Mutating a nanobody against a RelE/StbE family toxin

The target was a type II toxin-antitoxin system mRNA interferase toxin of the RelE/StbE family, from Candidatus Taylorbacteria. The sequence used may be one domain of it: MIQKKAAKQQAIFSRNPFHPSLNSEEIAPKERAIWTFRVDRKYRIAFRFVDGRTVLLLTVGPHDWIYKLFR

The binder was a 118-residue nanobody, numbered sequentially here rather than by an antibody scheme: EVQLVESGGGLVQAGGSLRLSCAASGSISRIIVRRWYRQAPGKQRELVASIYSSGSTYYVDSVKGRFTISRDNAENTLYLQMNSLKPEDTAVYYCWDLYDDPESWTYWGQGTQVTVSS

Computed backbone of the complex, before any changes:
């Protein structure tokens, strides 16, 4: 279930990281330059922009867990 | 497509000041955030300062109070005013933009050298 939702959101992401359904946001601390995008109401994928259209996908998890992980 | 060109680097004595510019040209999309990074010899590239589309700014601790990021949206130009320069600030400085653009998301400048002598 989550795997299918993640695949769908990744397809949207690869076209436009700022598509409204993704709710992409940069998380604190800002110096780490870690972003997340929404998979569903509970889960997000953490990532970092590299260059051009290249990103590094870091992990997937619940919203609050991700914020604590990158503190 | 966007091209970023930095200027304003050079050799300066400790305690001195420099102002860097980053001119953006080409098809400028909606800007999400603009940043300055720097890379000292033998080190990884590090964030220096950011300015978000809202106007909010962020600085790493090592430059707080000494550096000021600003922009001129009419000229599509990003600035970094660097005061009270230290030898530790010696690096190549790069500007970096993040756009809300499905064709290309990020752009890097070529860099401008800043050398602070003691």

The site on the target combined an aromatic patch (F18, W35 and F49), a strand and loop running from V50 to R53, and a charged flank (E26, K30 and E31). The nanobody initially met the patch with I32 and L98, the strand and loop with W105 and T106, and the flank with R35, L47, Y52 and Y58.

All structures and binding changes here were computational predictions, not measurements. Each mutant was made from, and compared with, the best design so far, called the parent.

I32L/T106Q scored far below the starting design. I32, in CDR1, had rested on target F18, while T106, in CDR3, lay against target F49 and D51 and hydrogen-bonded to G52. The mutant could not be placed reliably, so either the reshaped or the lengthened side chain could have been responsible.

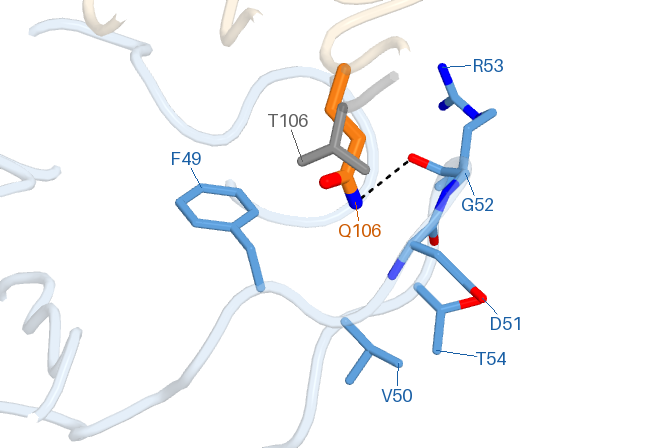
T106Q beside target F49 to T54, with the old side chain gray, the new one orange and the target blue. The close-ups each come from a single predicted structure, whose polar contacts are dashed; the text follows the consensus of the predictions, so the two can differ.

W96Y/P102E, both in CDR3, was a better predicted binder and became the parent. Y96, like the tryptophan, only grazed target F49, and E102 kept the proline's backbone hydrogen bond to target R53. Binder I32 now reached target W35, although T106 lost some contacts. Neither mutation could be credited separately at this stage.

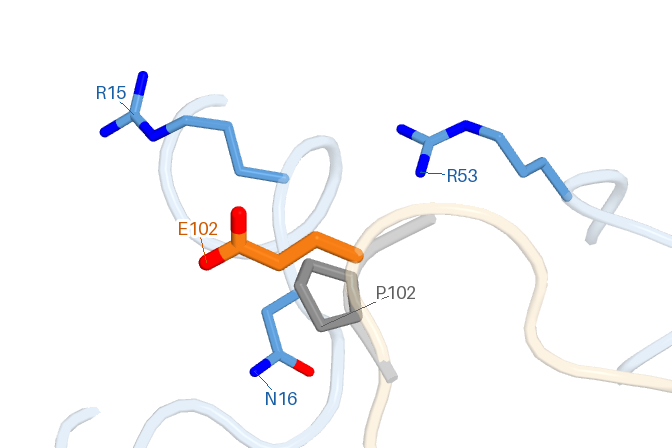
P102E with target R15, N16 and R53.

Y99D/D100Y was predicted to bind worse. In CDR3, D100 had hydrogen-bonded to target N16 and lain against F18, whereas the tyrosine merely leaned on N16. D99 lost the faint contact Y99 had made with target F18. Weaker engagement of that ring and the missing bond may have outweighed new hydrogen bonds further along CDR3.

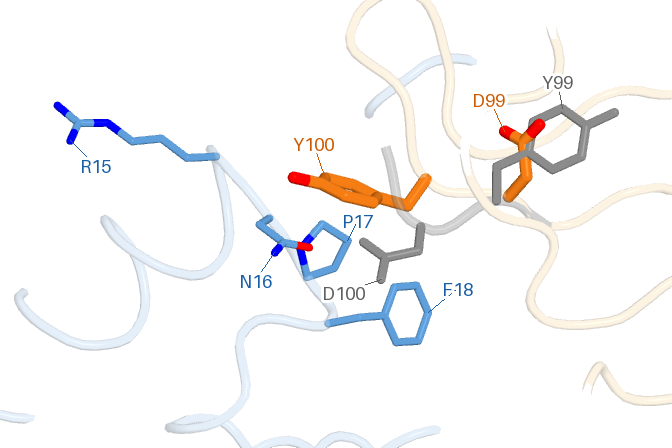
Y99D/D100Y with target R15 to F18.

The calculation disfavored Y52L/S104K. Y52, in CDR2, had packed against and hydrogen-bonded to target E26, but leucine has no hydroxyl and made no lasting contact. K104 settled against target G52, which the serine had only brushed, yet the pair showed no net benefit.

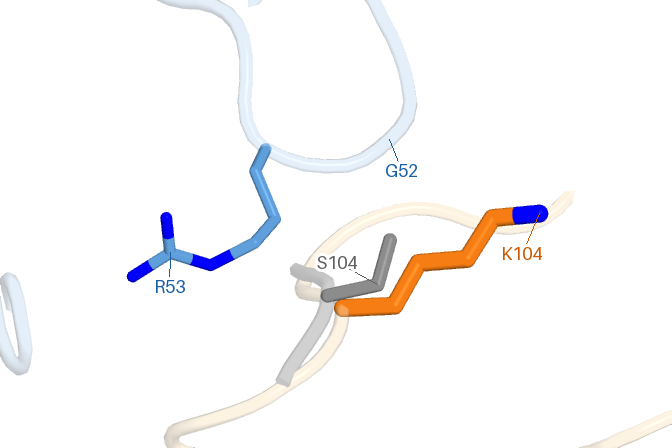
S104K with target G52 and R53.

I32Y/Y58A was a much poorer predicted binder, with no dependable pose. Tyrosine may have been too bulky where I32 met target F18 and W35. Meanwhile, alanine removed the CDR2 ring that had covered target K30 and E31 and hydrogen-bonded to E31.

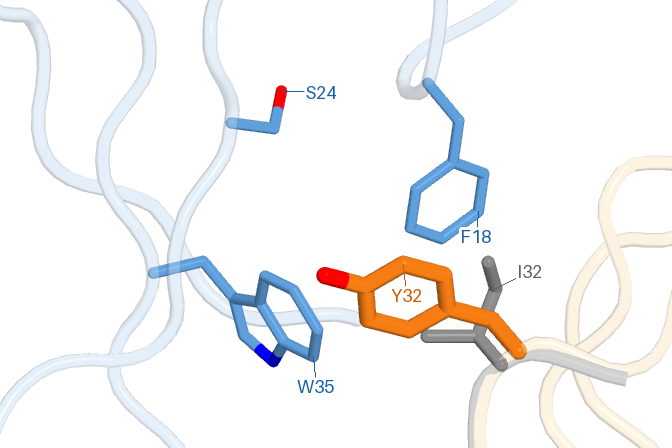
I32Y with target F18, S24 and W35.

S104N/W105Q scored far below the parent and gave no trustworthy complex. S104 had contributed little contact, but W105 had spread across target P17, F49, R53 and V55, with a backbone hydrogen bond to G52. Glutamine cannot supply that broad nonpolar face, making it the likelier cause.

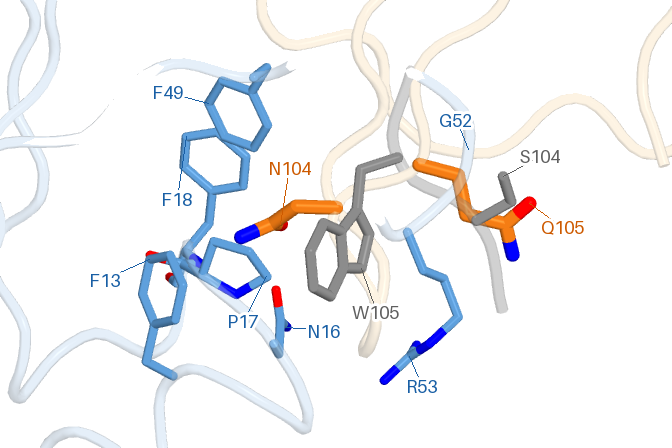
S104N/W105Q laid onto the parent's pose, with target residues including P17, F49 and R53.

I32V was predicted to bind better and was carried forward. Valine touched the same target rings, F18 and W35, so the contacts did not explain the gain. A branched side chain one carbon smaller may simply have fitted more comfortably.

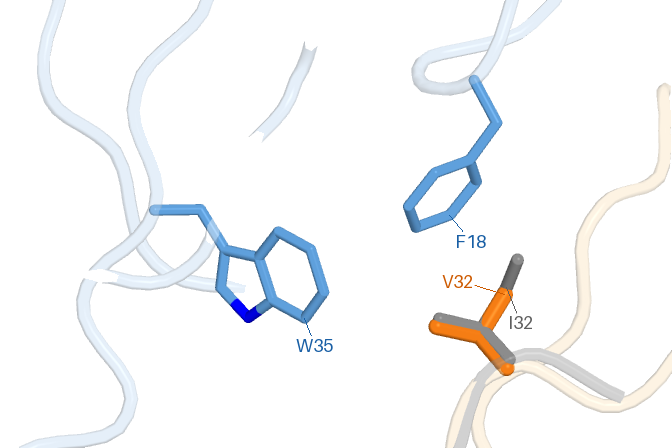
I32V with target F18 and W35.

L98F/Y99Q was strongly disfavored by the calculation. L98, in CDR3, had nestled among target F18, W35 and F49, while Y99 was peripheral. No convincing pose emerged, perhaps because a rigid phenyl ring did not fit the space leucine had filled.

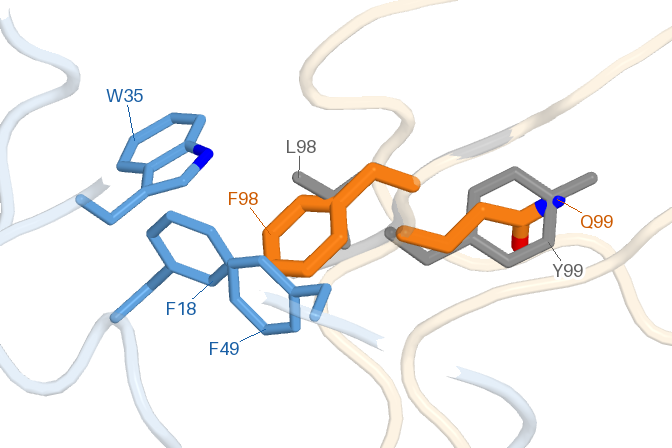
L98F/Y99Q laid onto the parent's pose, with target F18, W35 and F49.

V32I/Y99F scored below the parent. Isoleucine again contacted target F18 and W35, and F99 skimmed F18 as the tyrosine had. The result agreed with the earlier preference for valine and left the effect of Y99F unresolved.

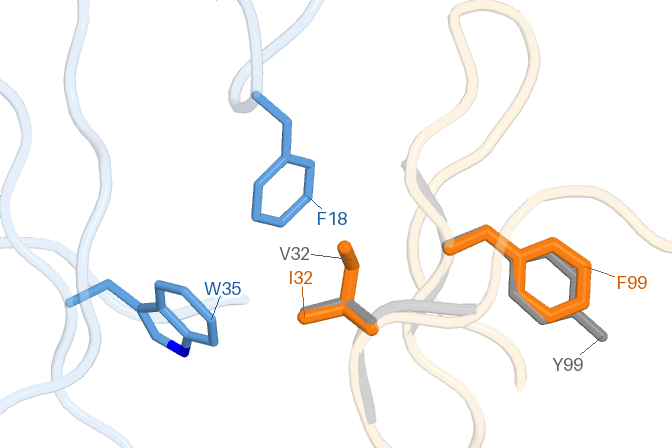
V32I/Y99F with target F18 and W35.

E102A/W105E was predicted to bind far worse, and its placement was uncertain. In this parent E102 formed a salt bridge with target R15, which alanine cannot make. Glutamate at 105 also put a charge where tryptophan had covered a largely nonpolar surface, probably a costly exchange.

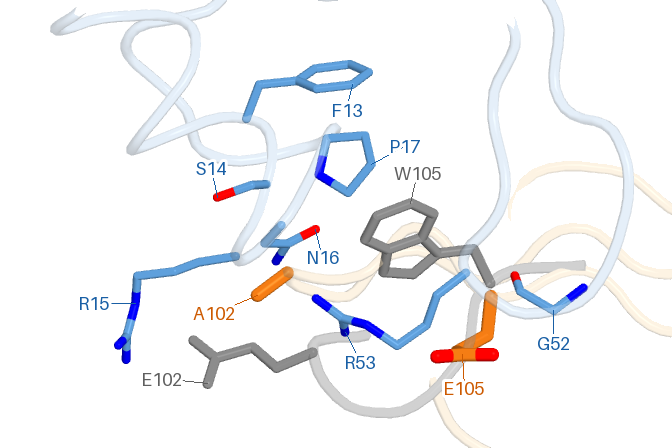
E102A/W105E laid onto the parent's pose, with target residues including R15, P17 and R53.

Y52D was a poorer predicted binder. The tyrosine's packing and hydrogen bond with target E26 disappeared, and the short, like-charged aspartate found no replacement. Binder L47 and V60 gained contacts with target K30 and E31, but V32 lost target W35 and W108 lost its hydrogen bond to target V50, suggesting a shift of the whole nanobody.

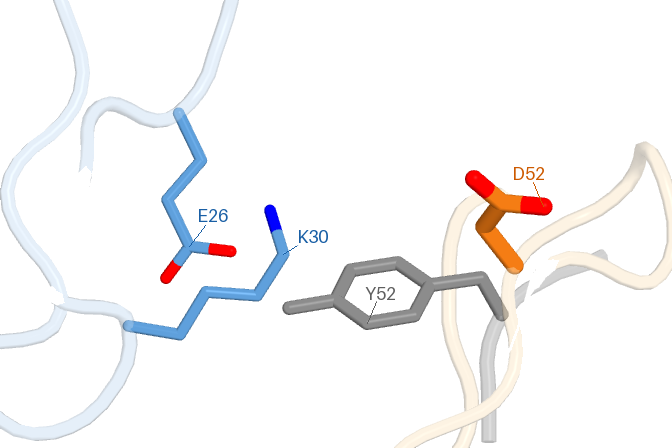
Y52D with target E26 and K30.

Y52P/E103D was disfavored by the calculation. Proline also gave up target E26, with a similar rearrangement around binder L47, V60 and V32. In CDR3, D103 lacked the backbone hydrogen bond that E103 had made to target R53. Either loss could have mattered.

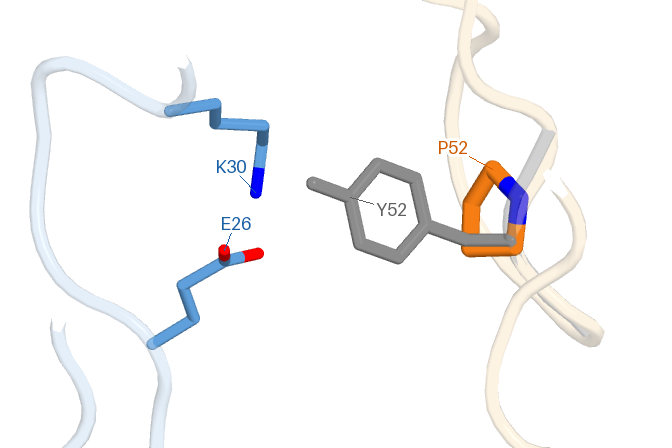
Y52P with target E26 and K30.

L98A/E103V scored far below the parent and had no reliable pose. Alanine would leave much of the space against target F18, W35 and F49 empty. Valine may also have disturbed the loop where E103 had bonded to target R53.

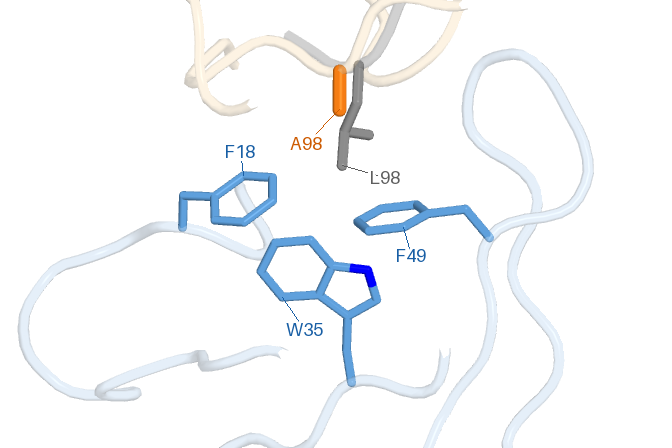
L98A with target F18, W35 and F49.

L98F/W105F was a far poorer predicted binder, with no clear binding arrangement. Both positions stayed hydrophobic, but one grew against the target's aromatic patch and the other shrank over target P17, F49 and V55. Shape apparently mattered as well as hydrophobicity.

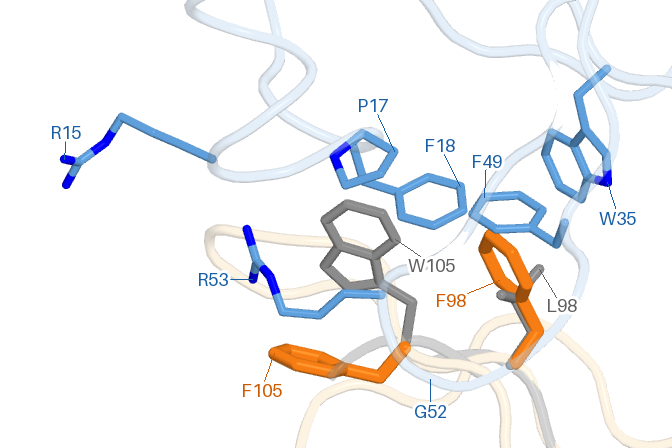
L98F/W105F laid onto the parent's pose, with target residues including P17, F18, W35 and F49.

E103R/S104R scored above the parent and replaced it. R104 reached further than serine, forming a salt bridge with target D51 and lying against G52. R103 only brushed target R53, without the earlier backbone bond. The new charge pair was a plausible benefit, although neither mutation was tested alone.

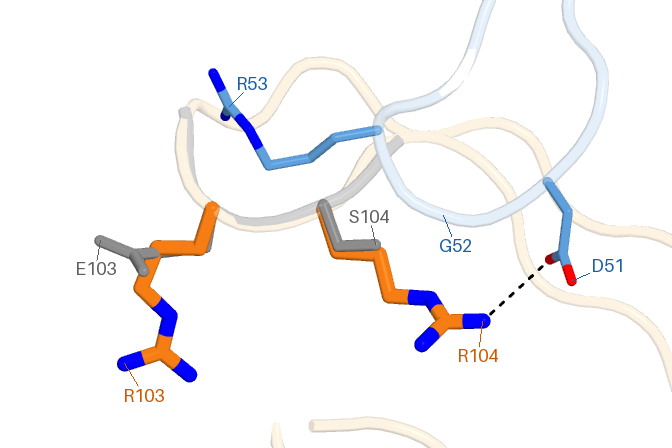
E103R/S104R with target D51, G52 and R53.

L98D was predicted to bind far worse, and no credible complex was found. Aspartate is roughly leucine's shape, but burying it among target F18, W35 and F49 would strip water from its charge without offering a partner.

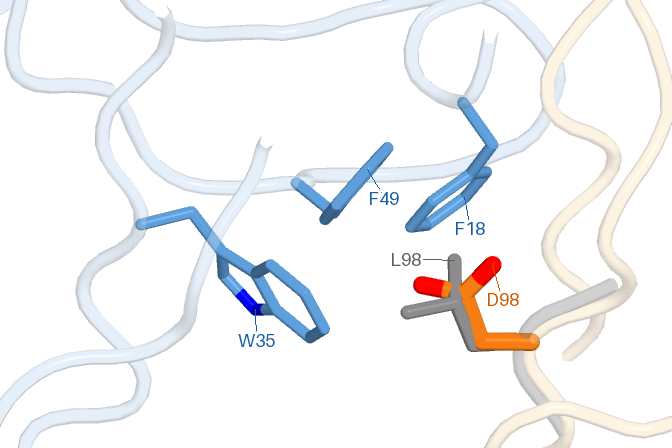
L98D laid onto the parent's pose, with target F18, W35 and F49.

L98V scored below the parent. Valine held on to target F18 and F49 but no longer reached W35. The milder penalty than for aspartate suggested that the chemistry suited the patch while the length fell short.

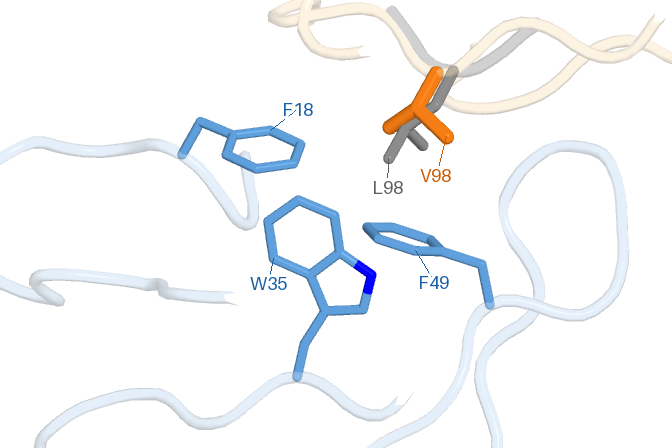
L98V with target F18, W35 and F49.

The calculation strongly disfavored Y96W. This reversion isolated one of the first pair of mutations carried forward and showed that tyrosine mattered, at least in this parent. Both rings made only marginal contact with target F49, so the effect was probably indirect. With tryptophan, binder V32 lost target W35 and T106 regained its starting contacts, as though the larger ring changed how the loops sat.

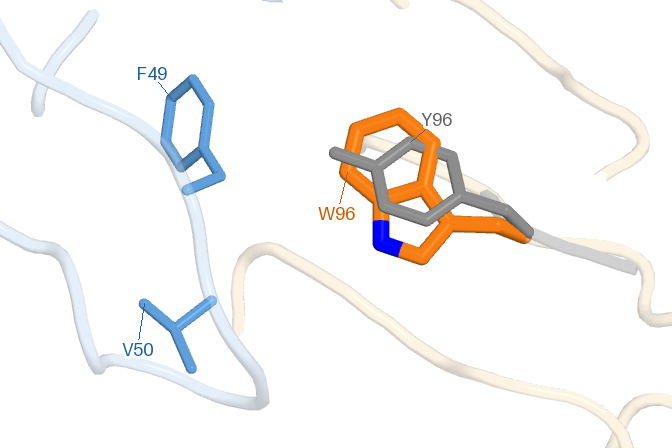
Y96W with target F49 and V50.

Y52D/R104T was predicted to bind better and was kept. D52 again lost target E26, while T104 stayed against target G52 but gave up the salt bridge to D51. Binder L47 and V60 gained target K30 and E31, V32 lost target W35, and binder R35 came close to the like-charged K30. These contacts did not explain the gain. Since Y52D alone had been disfavored in an earlier parent, its effect may have depended on the residues at 103 and 104.

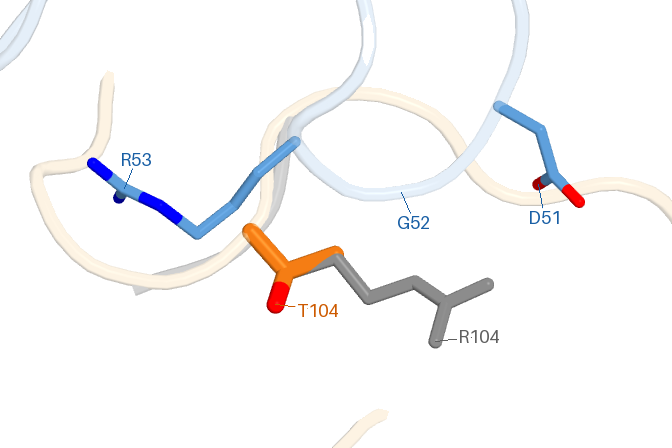
R104T with target D51, G52 and R53.

That mutant was the best design overall. It carried I32V/Y52D/W96Y/P102E/E103R/S104T, scored far above the start and had a confidently predicted interface: EVQLVESGGGLVQAGGSLRLSCAASGSISRIVVRRWYRQAPGKQRELVASIDSSGSTYYVDSVKGRFTISRDNAENTLYLQMNSLKPEDTAVYYCYDLYDDERTWTYWGQGTQVTVSS

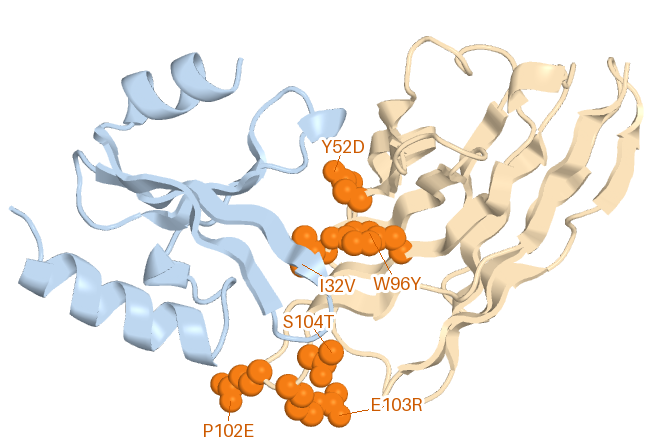
The final complex, with the target pale blue, the binder pale orange and side chains that differ from the start as orange spheres.

For this target, the predictions favored a closely fitted hydrophobic center: leucine at binder position 98 against target F18, W35 and F49, valine at 32 beside F18, and tyrosine rather than tryptophan at 96. Tryptophan at 105 covered target P17, F49, R53 and V55, although its replacements were only tested in pairs. Around this center, the best design kept CDR3 backbone hydrogen bonds to target G52 and R53, along with binder D100 on target N16, R35 on E26 and Y58 on K30 and E31.

Positions 52 and 102 to 104 allowed more variation and were best judged in combination, since even a salt bridge there proved dispensable. The predictions argued against charge or a change of size at 98, anything larger than valine at 32, and giving up the large ring at 105.